Interviewer: How does a binder cover exposed hydrophobic side chains while also satisfying the acidic groups and backbone atoms around them? That is the problem at this site on the small subunit of assimilatory nitrite reductase [NAD(P)H].

The target sequence is: MIQTKEKIKVMRAEDLPIQIGKEVQMKGMSIVLFRLSNGDIRAVENRCPHKNGPLAEGIVSGEFVFCPLHDWKISLLTGEVQKPDDGCIQTYEVEVIDDDIYIYM

The starting minibinder, of 91 residues, is: GIEIREVKLDGVRILLRPLEPDEALEGRPRPPAARNSILYYEVRNATDEDAERIRRKVKEEYRKRGRNNVVVAPERVDEDRVFIQVKELPQ

Folding the sequences together gives this model.
């Protein structure tokens, strides 16, 4: 099976501040990028599965984001909602080349 | 802004020690000024279950004071310490 994911340039890495989410619209999807405290860059669906909370406005701590509506804790690595809650969000592969951030979708 | 010094769990007083921004960074790079809107509290000797209960109590304290647009996030920093992070969002 051949995947048809597109490599899309999003922004320069220097323009993504630590722990402040940046929302982008790609292919009709609201996506948020986070630079974690360790420098890693993650890209996920900008919508909590509970009540569609905008994750860009949440708190980033370690590998997790806490949704601003009900504090659901979601892994930015796997997209999985942490116990005691349940659900998941889409994650996107990220690549940084010459300080440009790309996502695959 | 609102600063919380304690919460009660089943009648037991749990002290929340406010942290200065540099204290909360623990040597990590300082984020942009917008990140400075997050308040950090240190709680010692709390289990992860205690931290979840503290999160709910902190939200309740903000709610009692008319502040309903608040996210609270616990972060375990080592076996002895949990940081409680509080961000108040605009309406």
């Amino acid at each position: 099976m051949i995947q048809t994911k597109e490599k899309i340039k999003v922004m320069r890495a220097e323009d993504l501040p630590i722990q402040i989410g940046k929302e982008v619209q790609m292919k009709g999807m609201s996506i948020v990028l986070f630079r974690l405290s360790n420098g890693d860059i993650r890209a996920v669906e900008n919508r909590c599965p509970h009540k569609n909370g905008p994750l860009a406005e949440g708190i980033v701590s370690g590998e997790f984001v806490f949704c601003p509506l009900h504090d659901w804790k979601i892994s930015l690595l796997t997209g999985e909602v942490q116990k005691p809650d349940d659900g998941c969000i889409q994650t996107y592969e990220v690549e940084v080349i010459d300080d440009d951030i790309y996502i695959y979708m | 802004g609102i600063e919380i010094r304690e919460v009660k769990l089943d009648g037991v007083r749990i002290l929340l020690r406010p942290l200065e921004p540099d204290e909360a960074l623990e040597g990590r790079p300082r984020p942009p000024a917008a990140r400075n809107s997050i308040l950090y509290y240190e709680v010692r000797n709390a289990t992860d279950e205690d931290a979840e209960r503290i999160r709910r109590k902190v939200k309740e304290e903000y709610r009692k004071r008319g502040r309903n647009n608040v996210v609270v996030a616990p972060e375990r920093v080592d076996e002895d310490r949990v940081f409680i992070q509080v961000k108040e969002l605009p309406q």

Designer: The binder lays two strands across the target's Ile59, Phe66 and Pro68, while a helix presents positive charges to the target's Asp71. Every structure and every effect on binding here is a computational judgment of a predicted interface, not a measurement. Each mutant is compared with the incumbent, the best design so far.

Interviewer: The binder's Val71, on strand 4, rests against the target's Ile59, Phe66 and Pro68. What does V71H do?

Designer: It is predicted to boost binding and becomes the incumbent. Histidine keeps those contacts, reaches the target's Gly58, and hydrogen bonds to its Asp71 and the backbone of Ile59 and Phe66. Satisfying these polar groups probably outweighs the loss of a bond between binder Lys87 and the Gly58 backbone.

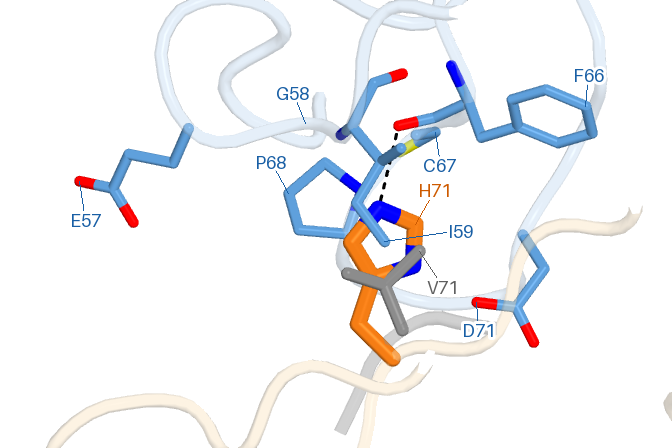
V71H, with the old side chain in gray, the new in orange, and target residues including Ile59, Phe66, Pro68 and Asp71 in blue. Dashes in these pictures mark polar contacts in a single prediction; some don't hold up in repeat predictions, and the text doesn't count them.

Interviewer: Farther along that strand, Glu75 touches and hydrogen bonds to the target's Ser61. How does E75F fare?

Designer: It ranks far worse, and the binder can no longer be placed reliably. Phenylalanine has no polar group to offer the serine, which may be the trouble.

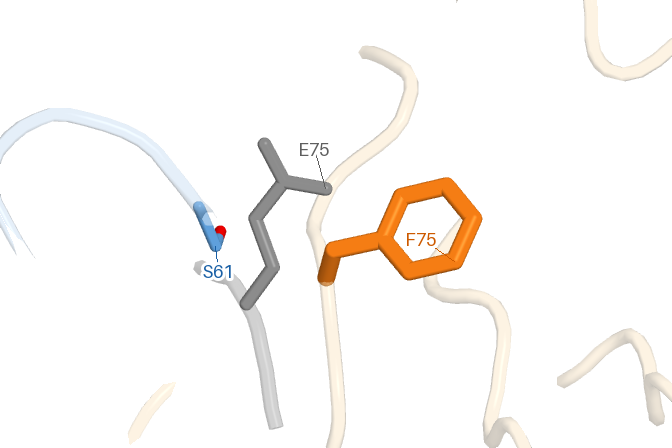
E75F beside the target's Ser61.

Interviewer: On binder strand 5, Lys87 lies against the target's Ile59 and hydrogen bonds to the backbone of its Glu57. What about K87N?

Designer: The mutation is predicted to diminish binding sharply, leaving no trustworthy model of the complex. Asparagine is probably too short to cross the isoleucine and reach that backbone.

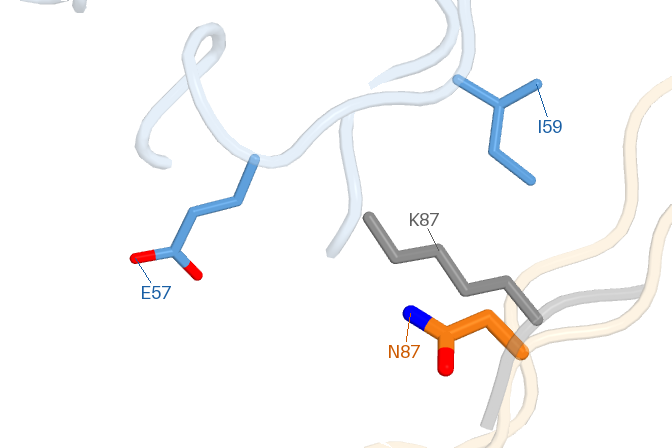
K87N with target residues Glu57 and Ile59.

Interviewer: Arg55, on binder helix 3, leans on the target's Asp71 and forms a salt bridge with it. What happens with R55M?

Designer: This mutant ranks far worse. Methionine only grazes Asp71, while binder Glu75 loses its bond to Ser61 and binder Lys87 leaves Ile59. New links appear, from binder Glu52 to target Lys73 and from the binder's Pro74 backbone to Ser61, but they apparently cannot make up for the missing charge and contacts.

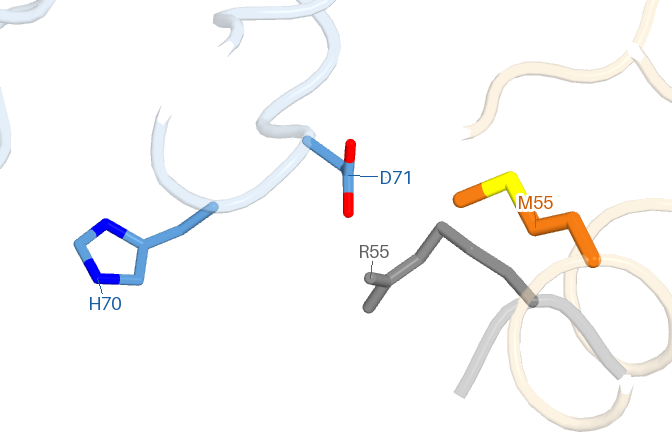
R55M near the target's His70 and Asp71.

Interviewer: Back at binder Glu75, the partner of the target's Ser61, how does E75N compare?

Designer: Far worse than the incumbent, with the binding arrangement uncertain. Since a small polar residue fares poorly just as an aromatic one does, the position seems to need glutamate's reach, its charge, or both.

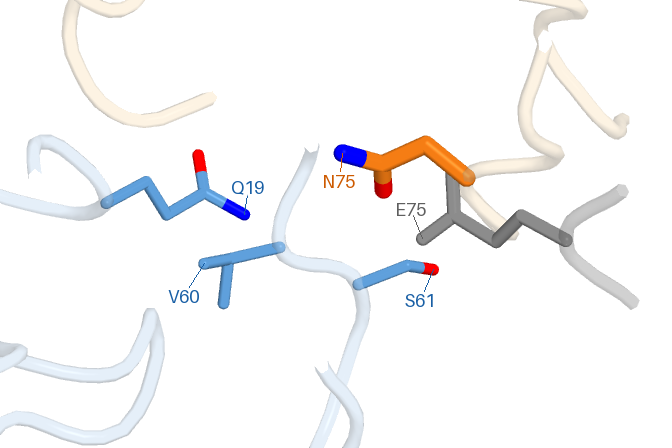
E75N with the target's Gln19, Val60 and Ser61.

Interviewer: Val72, on binder strand 4, hydrogen bonds through its backbone to the target's Asp71. What is the call on V72R?

Designer: It is predicted to diminish binding greatly, and no dependable complex emerges. The contacts do not explain this, since arginine has the same backbone groups.

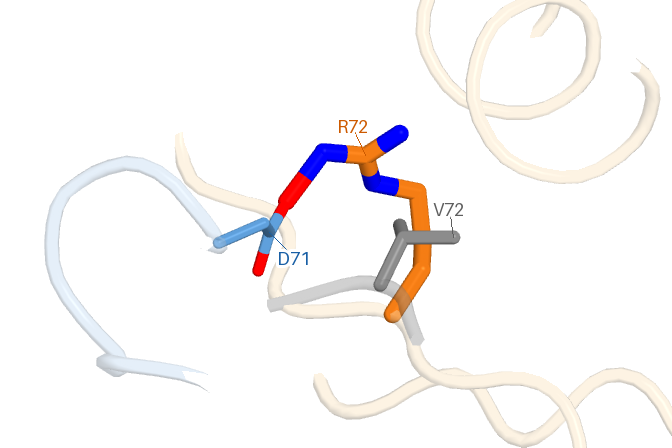
V72R next to the target's Asp71.

Interviewer: Binder His71 sits among the target's Gly58, Ile59, Phe66 and Pro68, bonding to backbone there and to Asp71. What does H71N change?

Designer: It ranks better, so Asn71 is carried forward. It still touches the target's Ile59 and Pro68 and bonds to Asp71 and the Ile59 backbone, while the backbone bond to Phe66 moves to Cys67. Elsewhere, binder Arg35 loses contact with target Ile20. Although it touches less surface, the compact amide may fit these polar groups more comfortably than a ring.

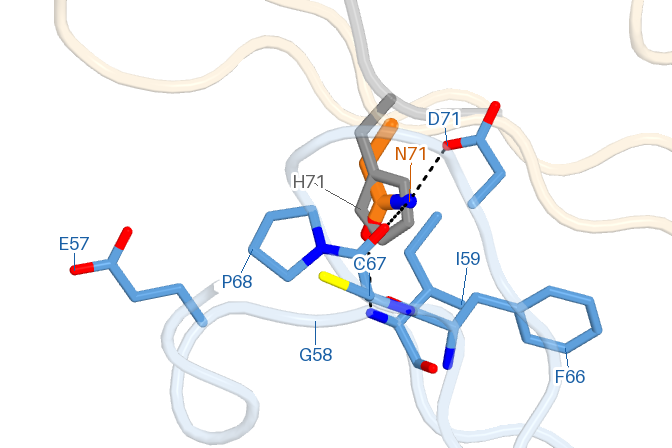
H71N amid target residues including Ile59, Cys67, Pro68 and Asp71.

Interviewer: On binder helix 2, Arg35 contacts the target's Gln19, hydrogen bonding to it and to the backbone of Val60. Where does R35T rank?

Designer: About level with the incumbent, which stays. Threonine gives up those bonds and merely brushes the target's Ile20, suggesting that they bring little net benefit.

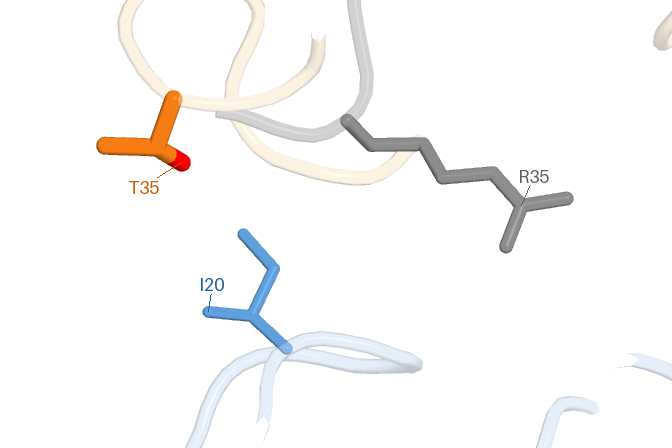
R35T near the target's Ile20, with the old binder superimposed on the new pose.

Interviewer: Pro32, in a binder loop, nestles against the target's Pro17 and Ile20. And P32V?

Designer: That ranks worse. Valine retains Pro17 but loses Ile20. Proline's ring may match this patch better, or hold the loop in a shape that does.

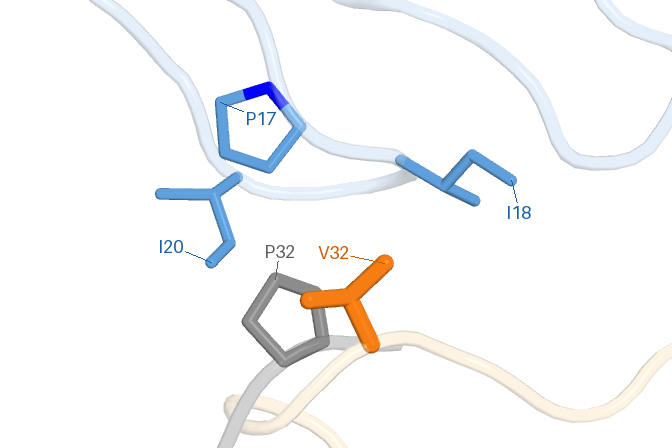
P32V with the target's Pro17, Ile18 and Ile20.

Interviewer: Lys59, on binder helix 3, meets the target's Asp71 in a salt bridge. What follows from K59R?

Designer: It is predicted to diminish binding. Arginine keeps the bridge, touches target His70 and bonds to the backbone of target Leu69, and binder Glu52 pairs with target Lys73. However, binder Arg55 loses Asp71 altogether, and Arg35 loses its bond to target Gln19. The larger residue seems to gain its contacts by displacing a valuable neighbor.

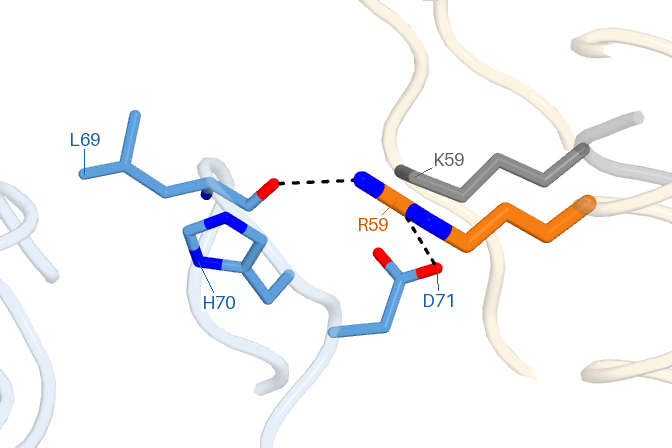
K59R alongside target residues Leu69, His70 and Asp71.

Interviewer: Suppose binder Arg55, with its salt bridge to the target's Asp71, becomes histidine. How does R55H do?

Designer: The mutant ranks worse. Histidine touches Asp71 without forming the bridge, likely because it is shorter and mostly uncharged at neutral pH. Binder Arg35 also trades its bond to target Gln19 for contact with Ile20.

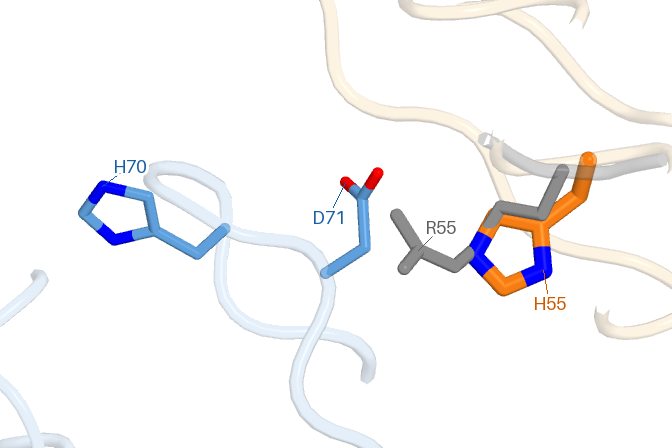
R55H beside the target's His70 and Asp71.

Interviewer: Pro74, on binder strand 4, sits against the target's Phe66. What is the effect of P74A?

Designer: Predicted binding is greatly diminished. Alanine hardly reaches Phe66, although binder Asn71 gains a hydrogen bond to that residue's backbone. Proline rings pair well with aromatic ones and also restrain the backbone, and either role could matter here.

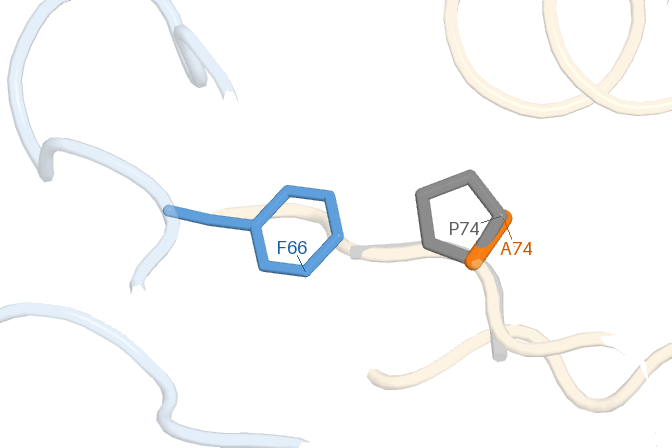
P74A and the target's Phe66.

Interviewer: R55E puts an acid in place of the binder arginine that pairs with the target's Asp71. What comes of it?

Designer: It ranks far worse, with no convincing placement on the target. Repulsion between the carboxylates is a plausible cause. Together with methionine and histidine, this points to a need for positive charge at position 55.

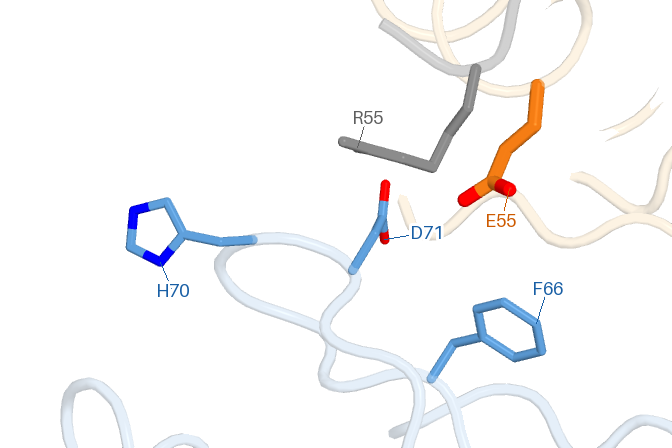
R55E with target residues Phe66, His70 and Asp71.

Interviewer: What about R35N, at the binder arginine that bonds to the target's Gln19 and Val60 backbone?

Designer: Predicted binding is essentially unchanged, and the incumbent keeps Arg35. Like threonine, asparagine makes only glancing contact with target Ile20. Perhaps arginine's bonds only just repay the cost of immobilizing a long side chain.

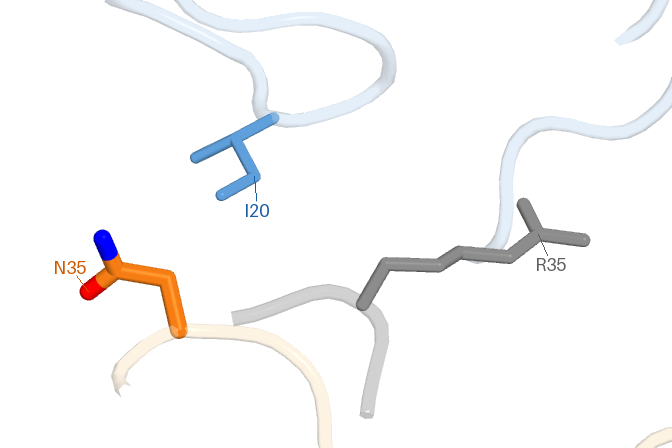
R35N by the target's Ile20, with the old binder overlaid on the new pose.

Interviewer: Binder Asn71 touches the target's Ile59 and Pro68 and bonds to Asp71 and the nearby backbone. How does N71W rank?

Designer: Far worse, and the prediction cannot settle on a complex. Tryptophan is probably too bulky for a spot that accepts valine, histidine and asparagine, and it cannot reproduce the amide's hydrogen bonding.

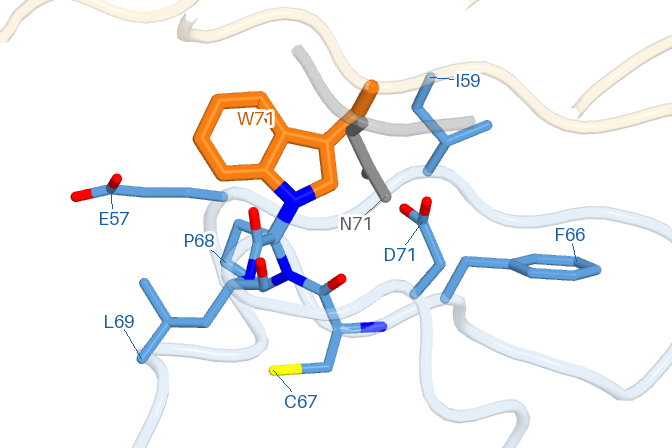
N71W among target residues including Ile59, Phe66, Cys67, Pro68 and Asp71.

Interviewer: Ala73, on the same binder strand, contacts the target's Ile59 and Phe66. What does A73F bring?

Designer: It is predicted to diminish binding severely. Phenylalanine touches both residues and the target's Asp71 too, but the binder now sits differently. The likely reading is that alanine lets the strand lie close, whereas a ring forces a poorer arrangement.

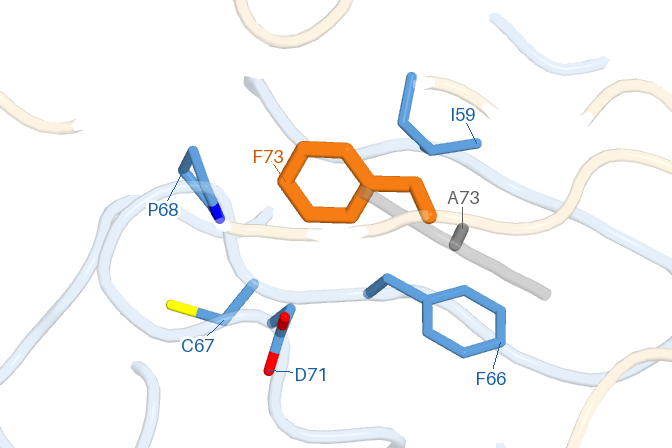
A73F with target residues including Ile59, Phe66 and Asp71.

Interviewer: Binder Lys87 runs past the target's Ile59 to the Glu57 backbone. Where does K87Q land?

Designer: It ranks far worse, and the binder's position is left in doubt. Glutamine is longer than asparagine yet also falls well short, so lysine's full length or its charged tip seems important.

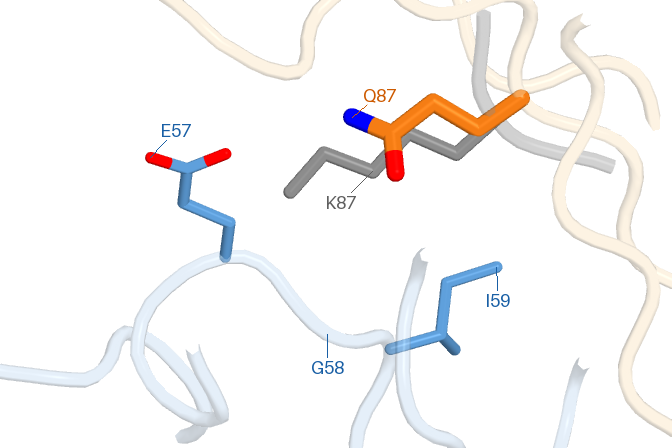
K87Q near the target's Glu57, Gly58 and Ile59.

Interviewer: Also on binder strand 5, Gln85 touches the target's Ile59 and hydrogen bonds to its Ser61. What about Q85V?

Designer: The mutation is predicted to diminish binding steeply, with no reliable bound structure. Valine could suit an isoleucine neighbor in principle, but it probably lacks the reach, and its side chain cannot bond to serine.

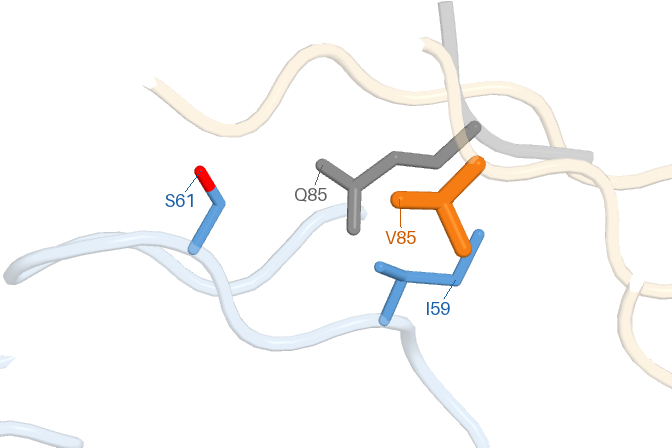
Q85V beside the target's Ile59 and Ser61.

Interviewer: Which design is best overall?

Designer: The starting binder with V71N, reached by way of histidine. It ranks far better than the start, and its interface is predicted with confidence.

Its sequence is: GIEIREVKLDGVRILLRPLEPDEALEGRPRPPAARNSILYYEVRNATDEDAERIRRKVKEEYRKRGRNNVNVAPERVDEDRVFIQVKELPQ

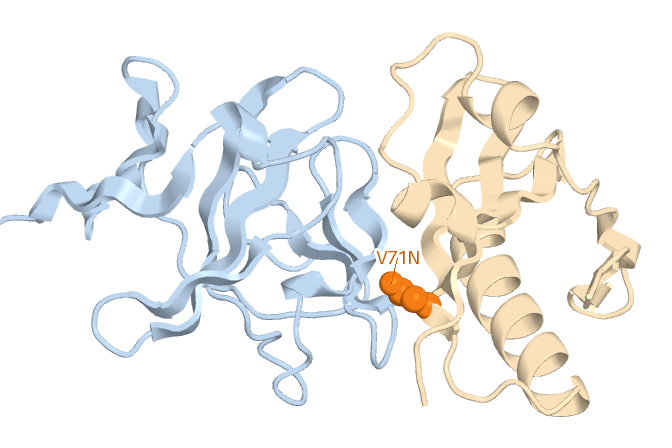
The final complex, with the target in pale blue, the binder in pale orange and the V71N side chain as orange spheres.

Interviewer: So what does this target want from a binder?

Designer: The predictions favor a strand fitted closely over the target's Ile59, Phe66 and Pro68. On the binder, that means a compact hydrogen-bonding residue at 71, best of those tried being asparagine, followed by Val72, a small Ala73 and the ring of Pro74. Around it they favor long polar side chains: binder Arg55 and Lys59 for the target's Asp71, binder Glu75 and Gln85 for its Ser61, and binder Lys87 for its Glu57 backbone. Binder Pro32 suits the target's Pro17 and Ile20, while binder position 35 tolerates smaller polar residues.

They disfavor very bulky side chains at binder positions 71 to 73, loss of the charged residues at 55, 75 and 87, and trimming Pro74 or Gln85. Even a mutation that keeps its charge and adds contacts, as K59R does, can rank worse, so each new contact has to be weighed against what the neighbors lose.